The target was a bacterial anti-sigma factor antagonist, or possibly one domain of it, and the binder was a 79-residue minibinder.

Target sequence: MLEINIKGNSDFSMCRPSGEIDAYTVDEFRDALSSLATVSKLLIDLSDVPFMDSAGLGALIGSIRKAGENNGQIVVSCERESLLGLLKTTGFDQIVTVTESVNDALDVLGESQDR

Starting binder sequence: SEELRRKLRIVEAFQRFIISLYRRYRRRKRGGEEDEEDELLAALSDDEFDELMAEMFEILLEMYREVVELMEEEEEEEQ

In silico complex, binder last:
Amino acid sequence: MLEINIKGNSDFSMCRPSGEIDAYTVDEFRDALSSLATVSKLLIDLSDVPFMDSAGLGALIGSIRKAGENNGQIVVSCERESLLGLLKTTGFDQIVTVTESVNDALDVLGESQDR
Amino acid sequence: SEELRRKLRIVEAFQRFIISLYRRYRRRKRGGEEDEEDELLAALSDDEFDELMAEMFEILLEMYREVVELMEEEEEEEQ
Repeated sequence: MLEINIKGNSDFSMCRPSGEIDAYTVDEFRDALSSLATVSKLLIDLSDVPFMDSAGLGALIGSIRKAGENNGQIVVSCERESLLGLLKTTGFDQIVTVTESVNDALDVLGESQDR
Repeated sequence: SEELRRKLRIVEAFQRFIISLYRRYRRRKRGGEEDEEDELLAALSDDEFDELMAEMFEILLEMYREVVELMEEEEEEEQ
């Protein structure tokens, strides 16, 4: 089962899936990402995703591509070394900013808390 | 081993090809360009491209699993 927590607005949103992303759950992930396609700044936090297969990577590619088309910003954060290794092995860190913590991702997006 | 090194080179070449394809697809908007490969990419819908990328990643990951299995086999044979 995959749960997806989304919070924010059209200026900045954070998407945090929890659970495995595979052929059985990827439609939920893709739908969530589609609902965020026009957000100006999007943080995808994969820290609660223990596993992602090629279908999940395809959904990420679609989100990254759409952000570029809308002149939006997108950053991926991932605290799990295994999934971070997957992103590096596939070359994802060459096409999108991948950070090892949510705070670093917030810094990149200019959304660091200072309120 | 020579087989392990060959497989690693192929995996790395395929990863670079996938990333290059993504970057060229992003550039598919026309400024009037004569690159024949970009024309083929421009014929793909966004959904078709995303599916192609997922399929290529599946192949890449399977190739990588084969490399890991070969490394484990060679370690066992050295004992």

The site was largely helical, spanning target residues Ser54 to Asn71 and Leu86 to Ile95, and faced the binder's first and third helices. All structures and effects of edits were inferred by computation, not measured.

## Step 1: Q15R, F49M, D50E, L60F

These edits were predicted to render the binder less potent than the starting design. Binder Gln15 had hydrogen-bonded to the backbone of target Thr89, Asp50 had formed a salt bridge with target Arg65, Leu60 had rested on target Thr90, and Phe49 had grazed target Ile61. The variant could not be placed reliably, leaving the cause unresolved.

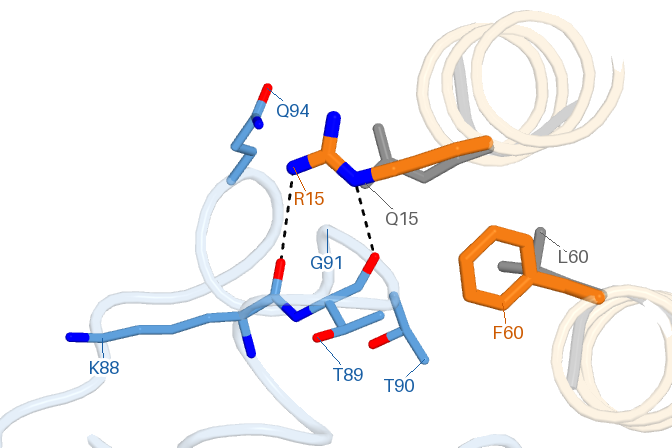
Q15R and L60F near target Thr89, Thr90 and Gly91, with old side chains in gray, new ones in orange and target residues in blue. Dashes in these pictures mark polar contacts in a single prediction; the discussion ignores those that don't recur across predictions.

## Step 2: R26M

R26M likely made a tighter binder in the prediction and became the running best. In the first helix, Arg26 had made no stable contact, whereas methionine lay against target Arg65 and Gly68. Binder Lys29 also gained a salt bridge to target Glu69. A neutral, flexible chain may have suited the aliphatic stem of Arg65 better than another positive charge.

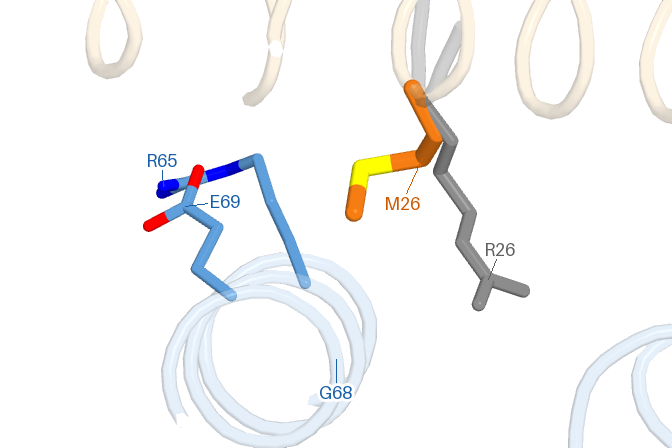
R26M with target Arg65, Gly68 and Glu69.

## Step 3: K29I, A54P, F57L, Y64Q

This set was expected to lower affinity and was discarded. Binder Phe57 had spanned target Leu57, Ile61, Thr90 and Phe92, but leucine reached only Leu57. Ile29 traded the salt bridge for packing, and binder Gln15 lost its hydrogen bonds. Binder Pro54 met target Gly58 and binder Gln64 bonded to the target Thr89 backbone, although proline can strain a helix. No single cause was isolated.

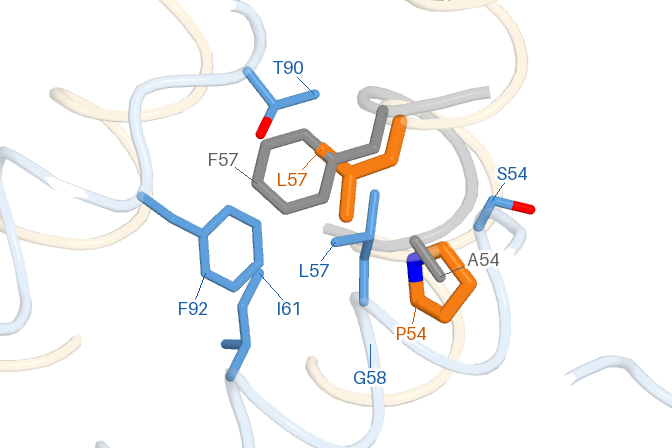
F57L and A54P with target Ser54, Leu57, Gly58, Ile61, Thr90 and Phe92.

## Step 4: Q15E

Q15E was predicted to leave the binder far less potent and was not kept. Glutamate retained packing on target Thr90 and Gly91 but exchanged hydrogen bonds to Thr89 and Gln94 for one to the Gly91 backbone, and the binder shifted. A negative charge may have been unfavorable among the backbone carbonyls at this helix end.

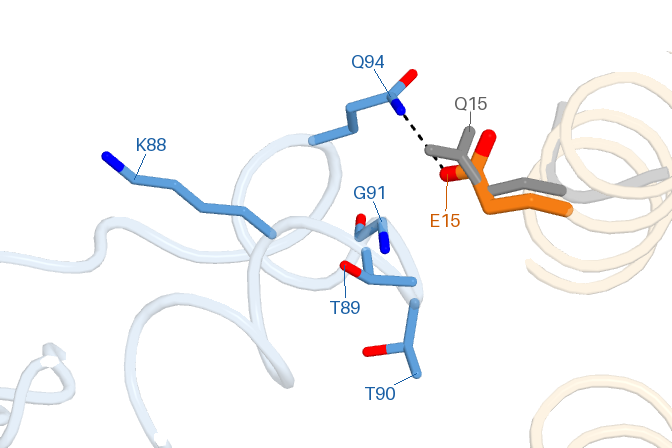
Q15E with target Thr89, Thr90, Gly91 and Gln94.

## Step 5: Y22F

Y22F gave a tighter predicted binder and was carried forward. Phenylalanine preserved the tyrosine's contacts with target Ile61, Arg65 and Ile95 and added Ile64. Removing the hydroxyl probably let the ring settle into this mostly nonpolar patch without burying a polar group.

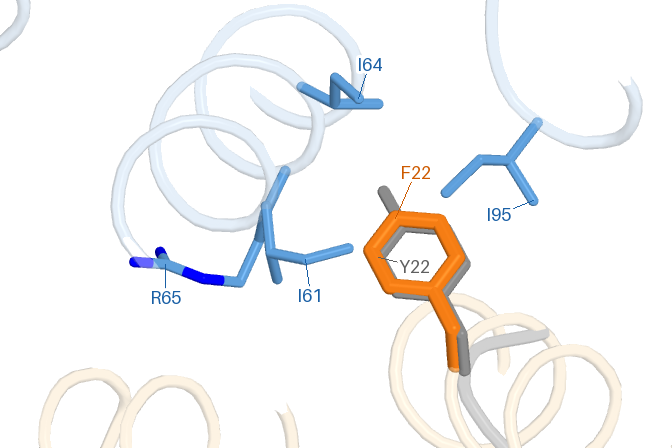
Y22F with target Ile61, Ile64, Arg65 and Ile95.

## Step 6: I19V

I19V was expected to leave affinity essentially intact, and the running best stood. Valine still covered target Gly91 and Ile95 and also touched Gln94, suggesting that either branched hydrophobic residue sufficed.

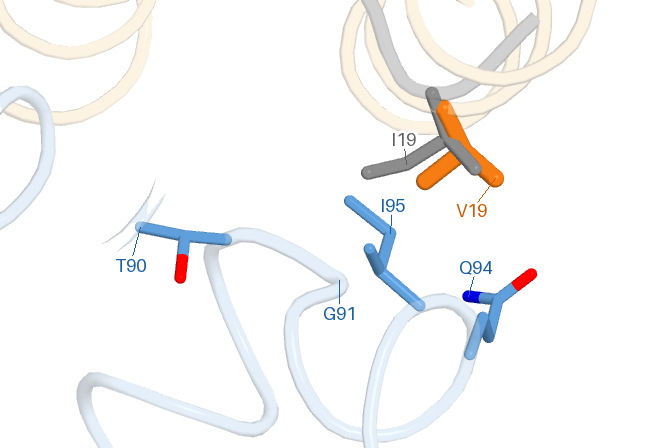
I19V with target Gly91, Gln94 and Ile95.

## Step 7: R23W

R23W was predicted to reduce potency and was set aside. Binder Arg23 had hydrogen-bonded to the backbone of target Gln94. Tryptophan instead leaned on target Ile95, which apparently did not compensate for the lost bond.

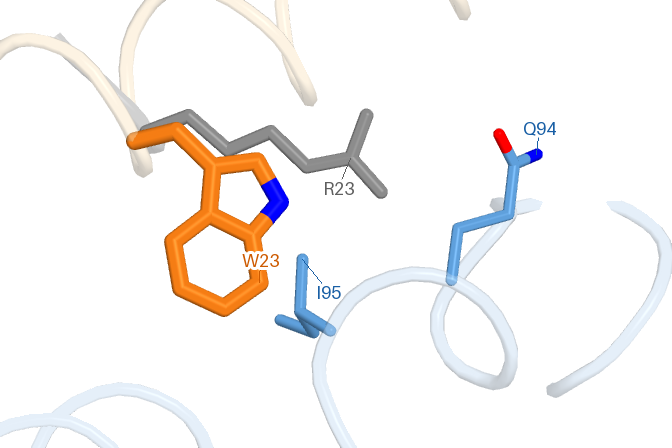
R23W with target Gln94 and Ile95.

## Step 8: F22T, M26G, F57W, E58L

These edits produced a much looser predicted binder and were rejected. No trustworthy arrangement of the complex emerged. Shrinking binder Phe22 and Met26 removed nonpolar bulk that had faced target Ile61 to Gly68, while tryptophan may have crowded the space held by binder Phe57. Neither these effects nor the replacement of binder Glu58, beside target Ser54, could be separated.

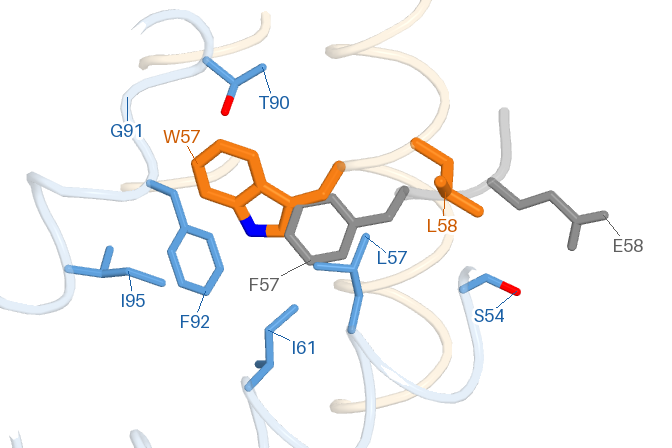
F57W and E58L with target Ser54, Leu57, Ile61, Thr90 and Phe92.

## Step 9: M26D

M26D was expected to lower affinity, so methionine stayed. Aspartate only brushed target Arg65 and no longer reached Gly68. Despite its opposite charge it formed no salt bridge with Arg65, suggesting that this position depended on nonpolar reach.

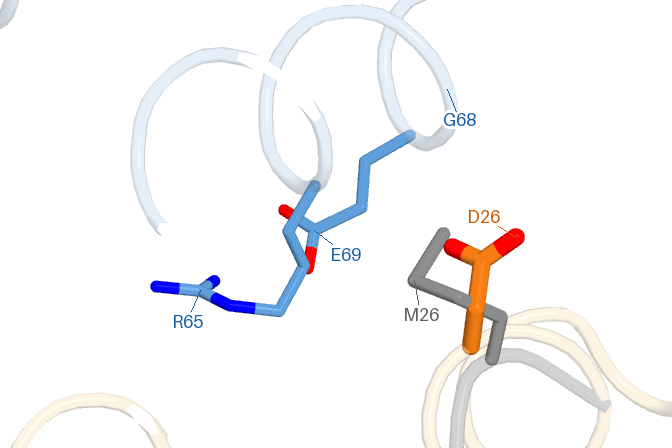
M26D with target Arg65, Gly68 and Glu69.

## Step 10: F57L, E58A, L60Y, L61Q

This combination was predicted to render the binder far less potent and was dropped. Leucine at binder position 57 again lost target Ile61, binder Gln61 lost target Thr90, and binder Ala58 scarcely met target Ser54. Binder Tyr60 gained a hydrogen bond to the target Thr89 backbone, while Gln15 lost its bond to target Gln94. Thinner hydrophobic coverage by the third helix was a plausible cause.

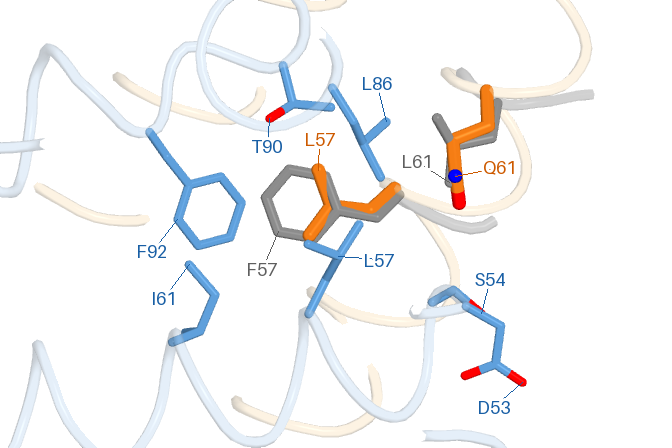
F57L and L61Q with target Leu57, Ile61, Leu86, Thr90 and Phe92.

## Step 11: D50Y

D50Y likely made a much looser binder, according to the prediction, and was not retained. The salt bridge to target Arg65 disappeared, tyrosine found no lasting partner, and the binder docked differently. The charge pair had probably helped to position the third helix.

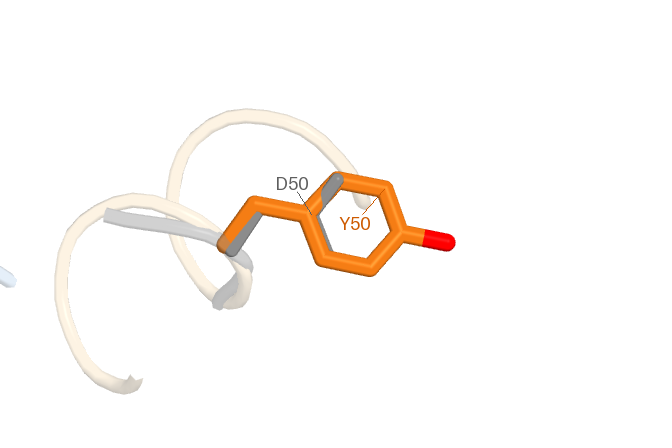
D50Y, with the old binder laid onto the new pose and no target residue near enough to be drawn.

## Step 12: Q15R, D46G, E55R, Y64N

These edits were expected to raise affinity and together formed the new running best. Binder Arg15 packed along target Thr89, Thr90 and Gly91 without glutamine's hydrogen bonds. Binder Gly46 replaced a salt bridge to target Arg65 with a backbone hydrogen bond and removed a negative charge near target Glu69, possibly easing repulsion. Binder Asn64 kept the contact with target Thr89, and position 55 remained without a stable contact. No edit could be credited individually.

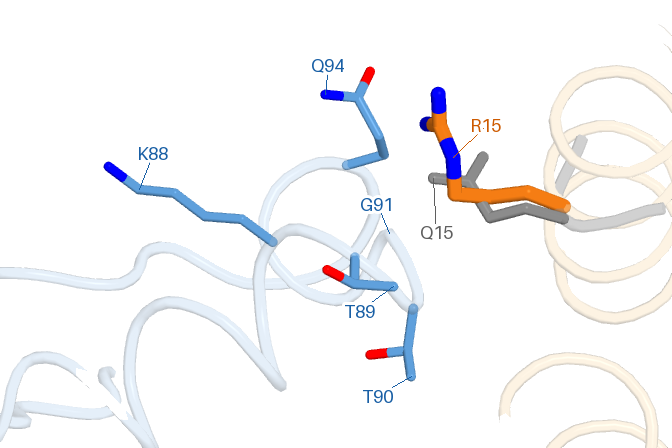
Q15R with target Thr89, Thr90, Gly91 and Gln94.

## Step 13: R23W

On this background, R23W left predicted potency about equal and was not adopted. Tryptophan now kept the hydrogen bond to the target Gln94 backbone while touching Ile95, although binder Phe22 lost target Arg65. The contrast with step 7 suggested that the bond mattered more than the residue supplying it.

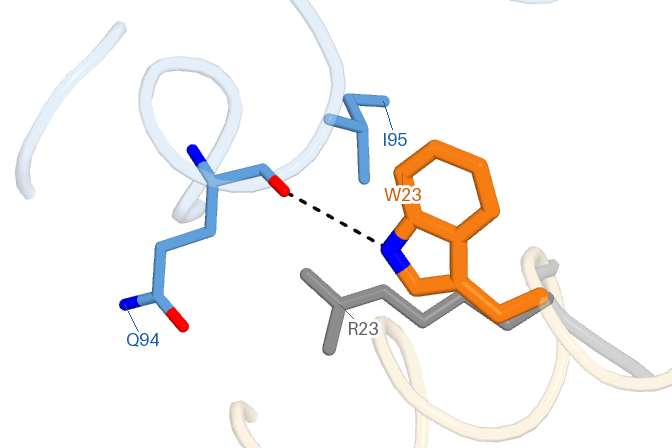
R23W beside target Gln94 and Ile95.

## Step 14: F22M

F22M gave a far looser predicted binder, and phenylalanine was retained. Methionine held target Ile61 and Ile95 but lost Ile64 and Arg65. Binder Met26 moved from target Gly68 to Ile64, and binder Arg30 and Gly46 lost their hydrogen bonds to target Gly68 and Arg65, respectively. A rigid ring seemed to fill the patch and steady its neighbors better than a flexible chain.

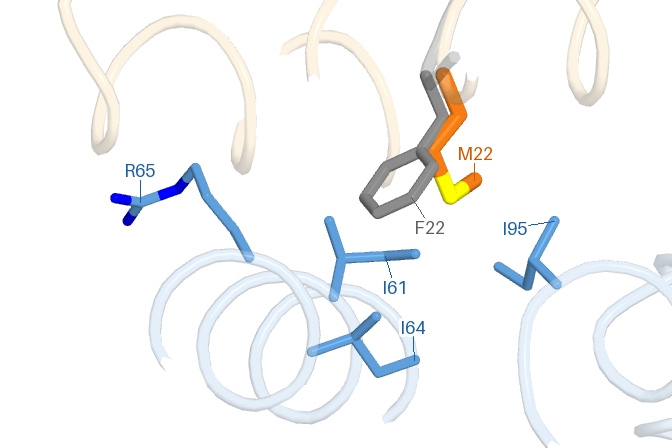
F22M with target Ile61, Ile64, Arg65 and Ile95.

## Step 15: R23M, D50E, M53T, L60V

This set was expected to lower affinity sharply and was discarded. Binder Met23 could not maintain the bond to target Gln94. Binder Glu50 abandoned target Arg65 for a salt bridge with target Arg30 and contacts at Gly58 and Ala59. The smaller binder Thr53 and Val60 still touched target Ile61 and Thr90, respectively. Loss of the original polar anchors may have contributed, though no edit was tested alone.

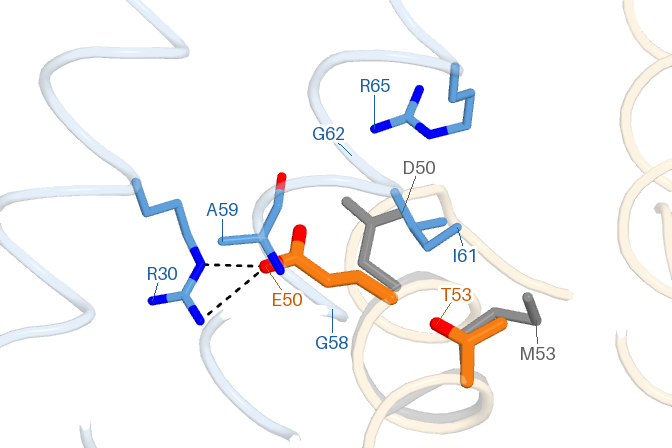
D50E and M53T with target Arg30, Gly58, Ala59, Ile61 and Arg65.

## Step 16: A54K

A54K was predicted to leave potency about unchanged and was not kept. Where alanine had made only glancing contact, lysine packed against target Ser54 and Ala55. Binder Glu58 gained a hydrogen bond to target Ser54, but binder Gly46 lost its bond to target Arg65, so gains and losses may have balanced.

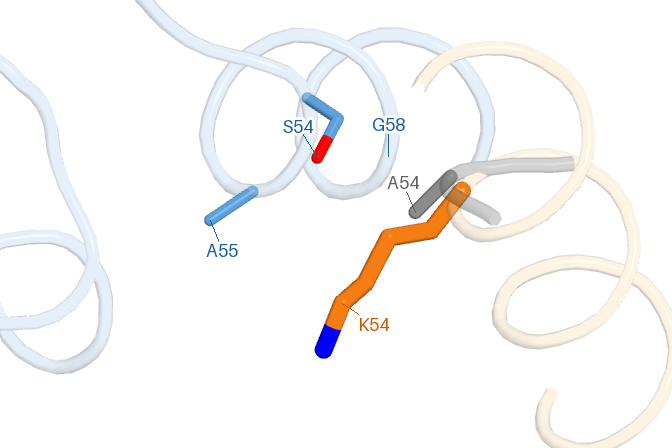
A54K with target Ser54, Ala55 and Gly58.

## Final design and target preferences

The best design came from step 12 and carried Q15R, Y22F, R26M, D46G, E55R and Y64N. It had a confidently modelled interface and was predicted to bind far better than the starting design.

Final binder sequence: SEELRRKLRIVEAFRRFIISLFRRYMRRKRGGEEDEEDELLAALSGDEFDELMARMFEILLEMNREVVELMEEEEEEEQ

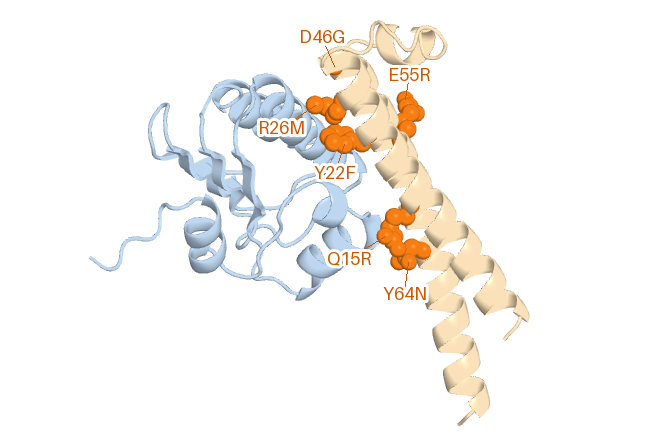
The final complex, with the target in pale blue, the binder in pale orange and side chains differing from the start as orange spheres.

The predictions favored a hydrophobic center. Binder position 22 did best with phenylalanine against target Ile61, Ile64, Arg65 and Ile95, position 26 with methionine over Arg65 and Gly68, and position 19 with isoleucine or valine. In the third helix, binder Phe57 covered target Leu57, Ile61, Thr90 and Phe92, flanked by binder Met53, Leu60 and Leu61. These residues were changed only in combinations, all of which fared worse.

Around this center, the predictions favored binder Asp50 paired with target Arg65, a hydrogen-bond donor at position 23 for the target Gln94 backbone, and glutamine or arginine at position 15. They disfavored acidic residues at binder positions 15 and 26, loss of the ring at 22, and tyrosine in place of Asp50.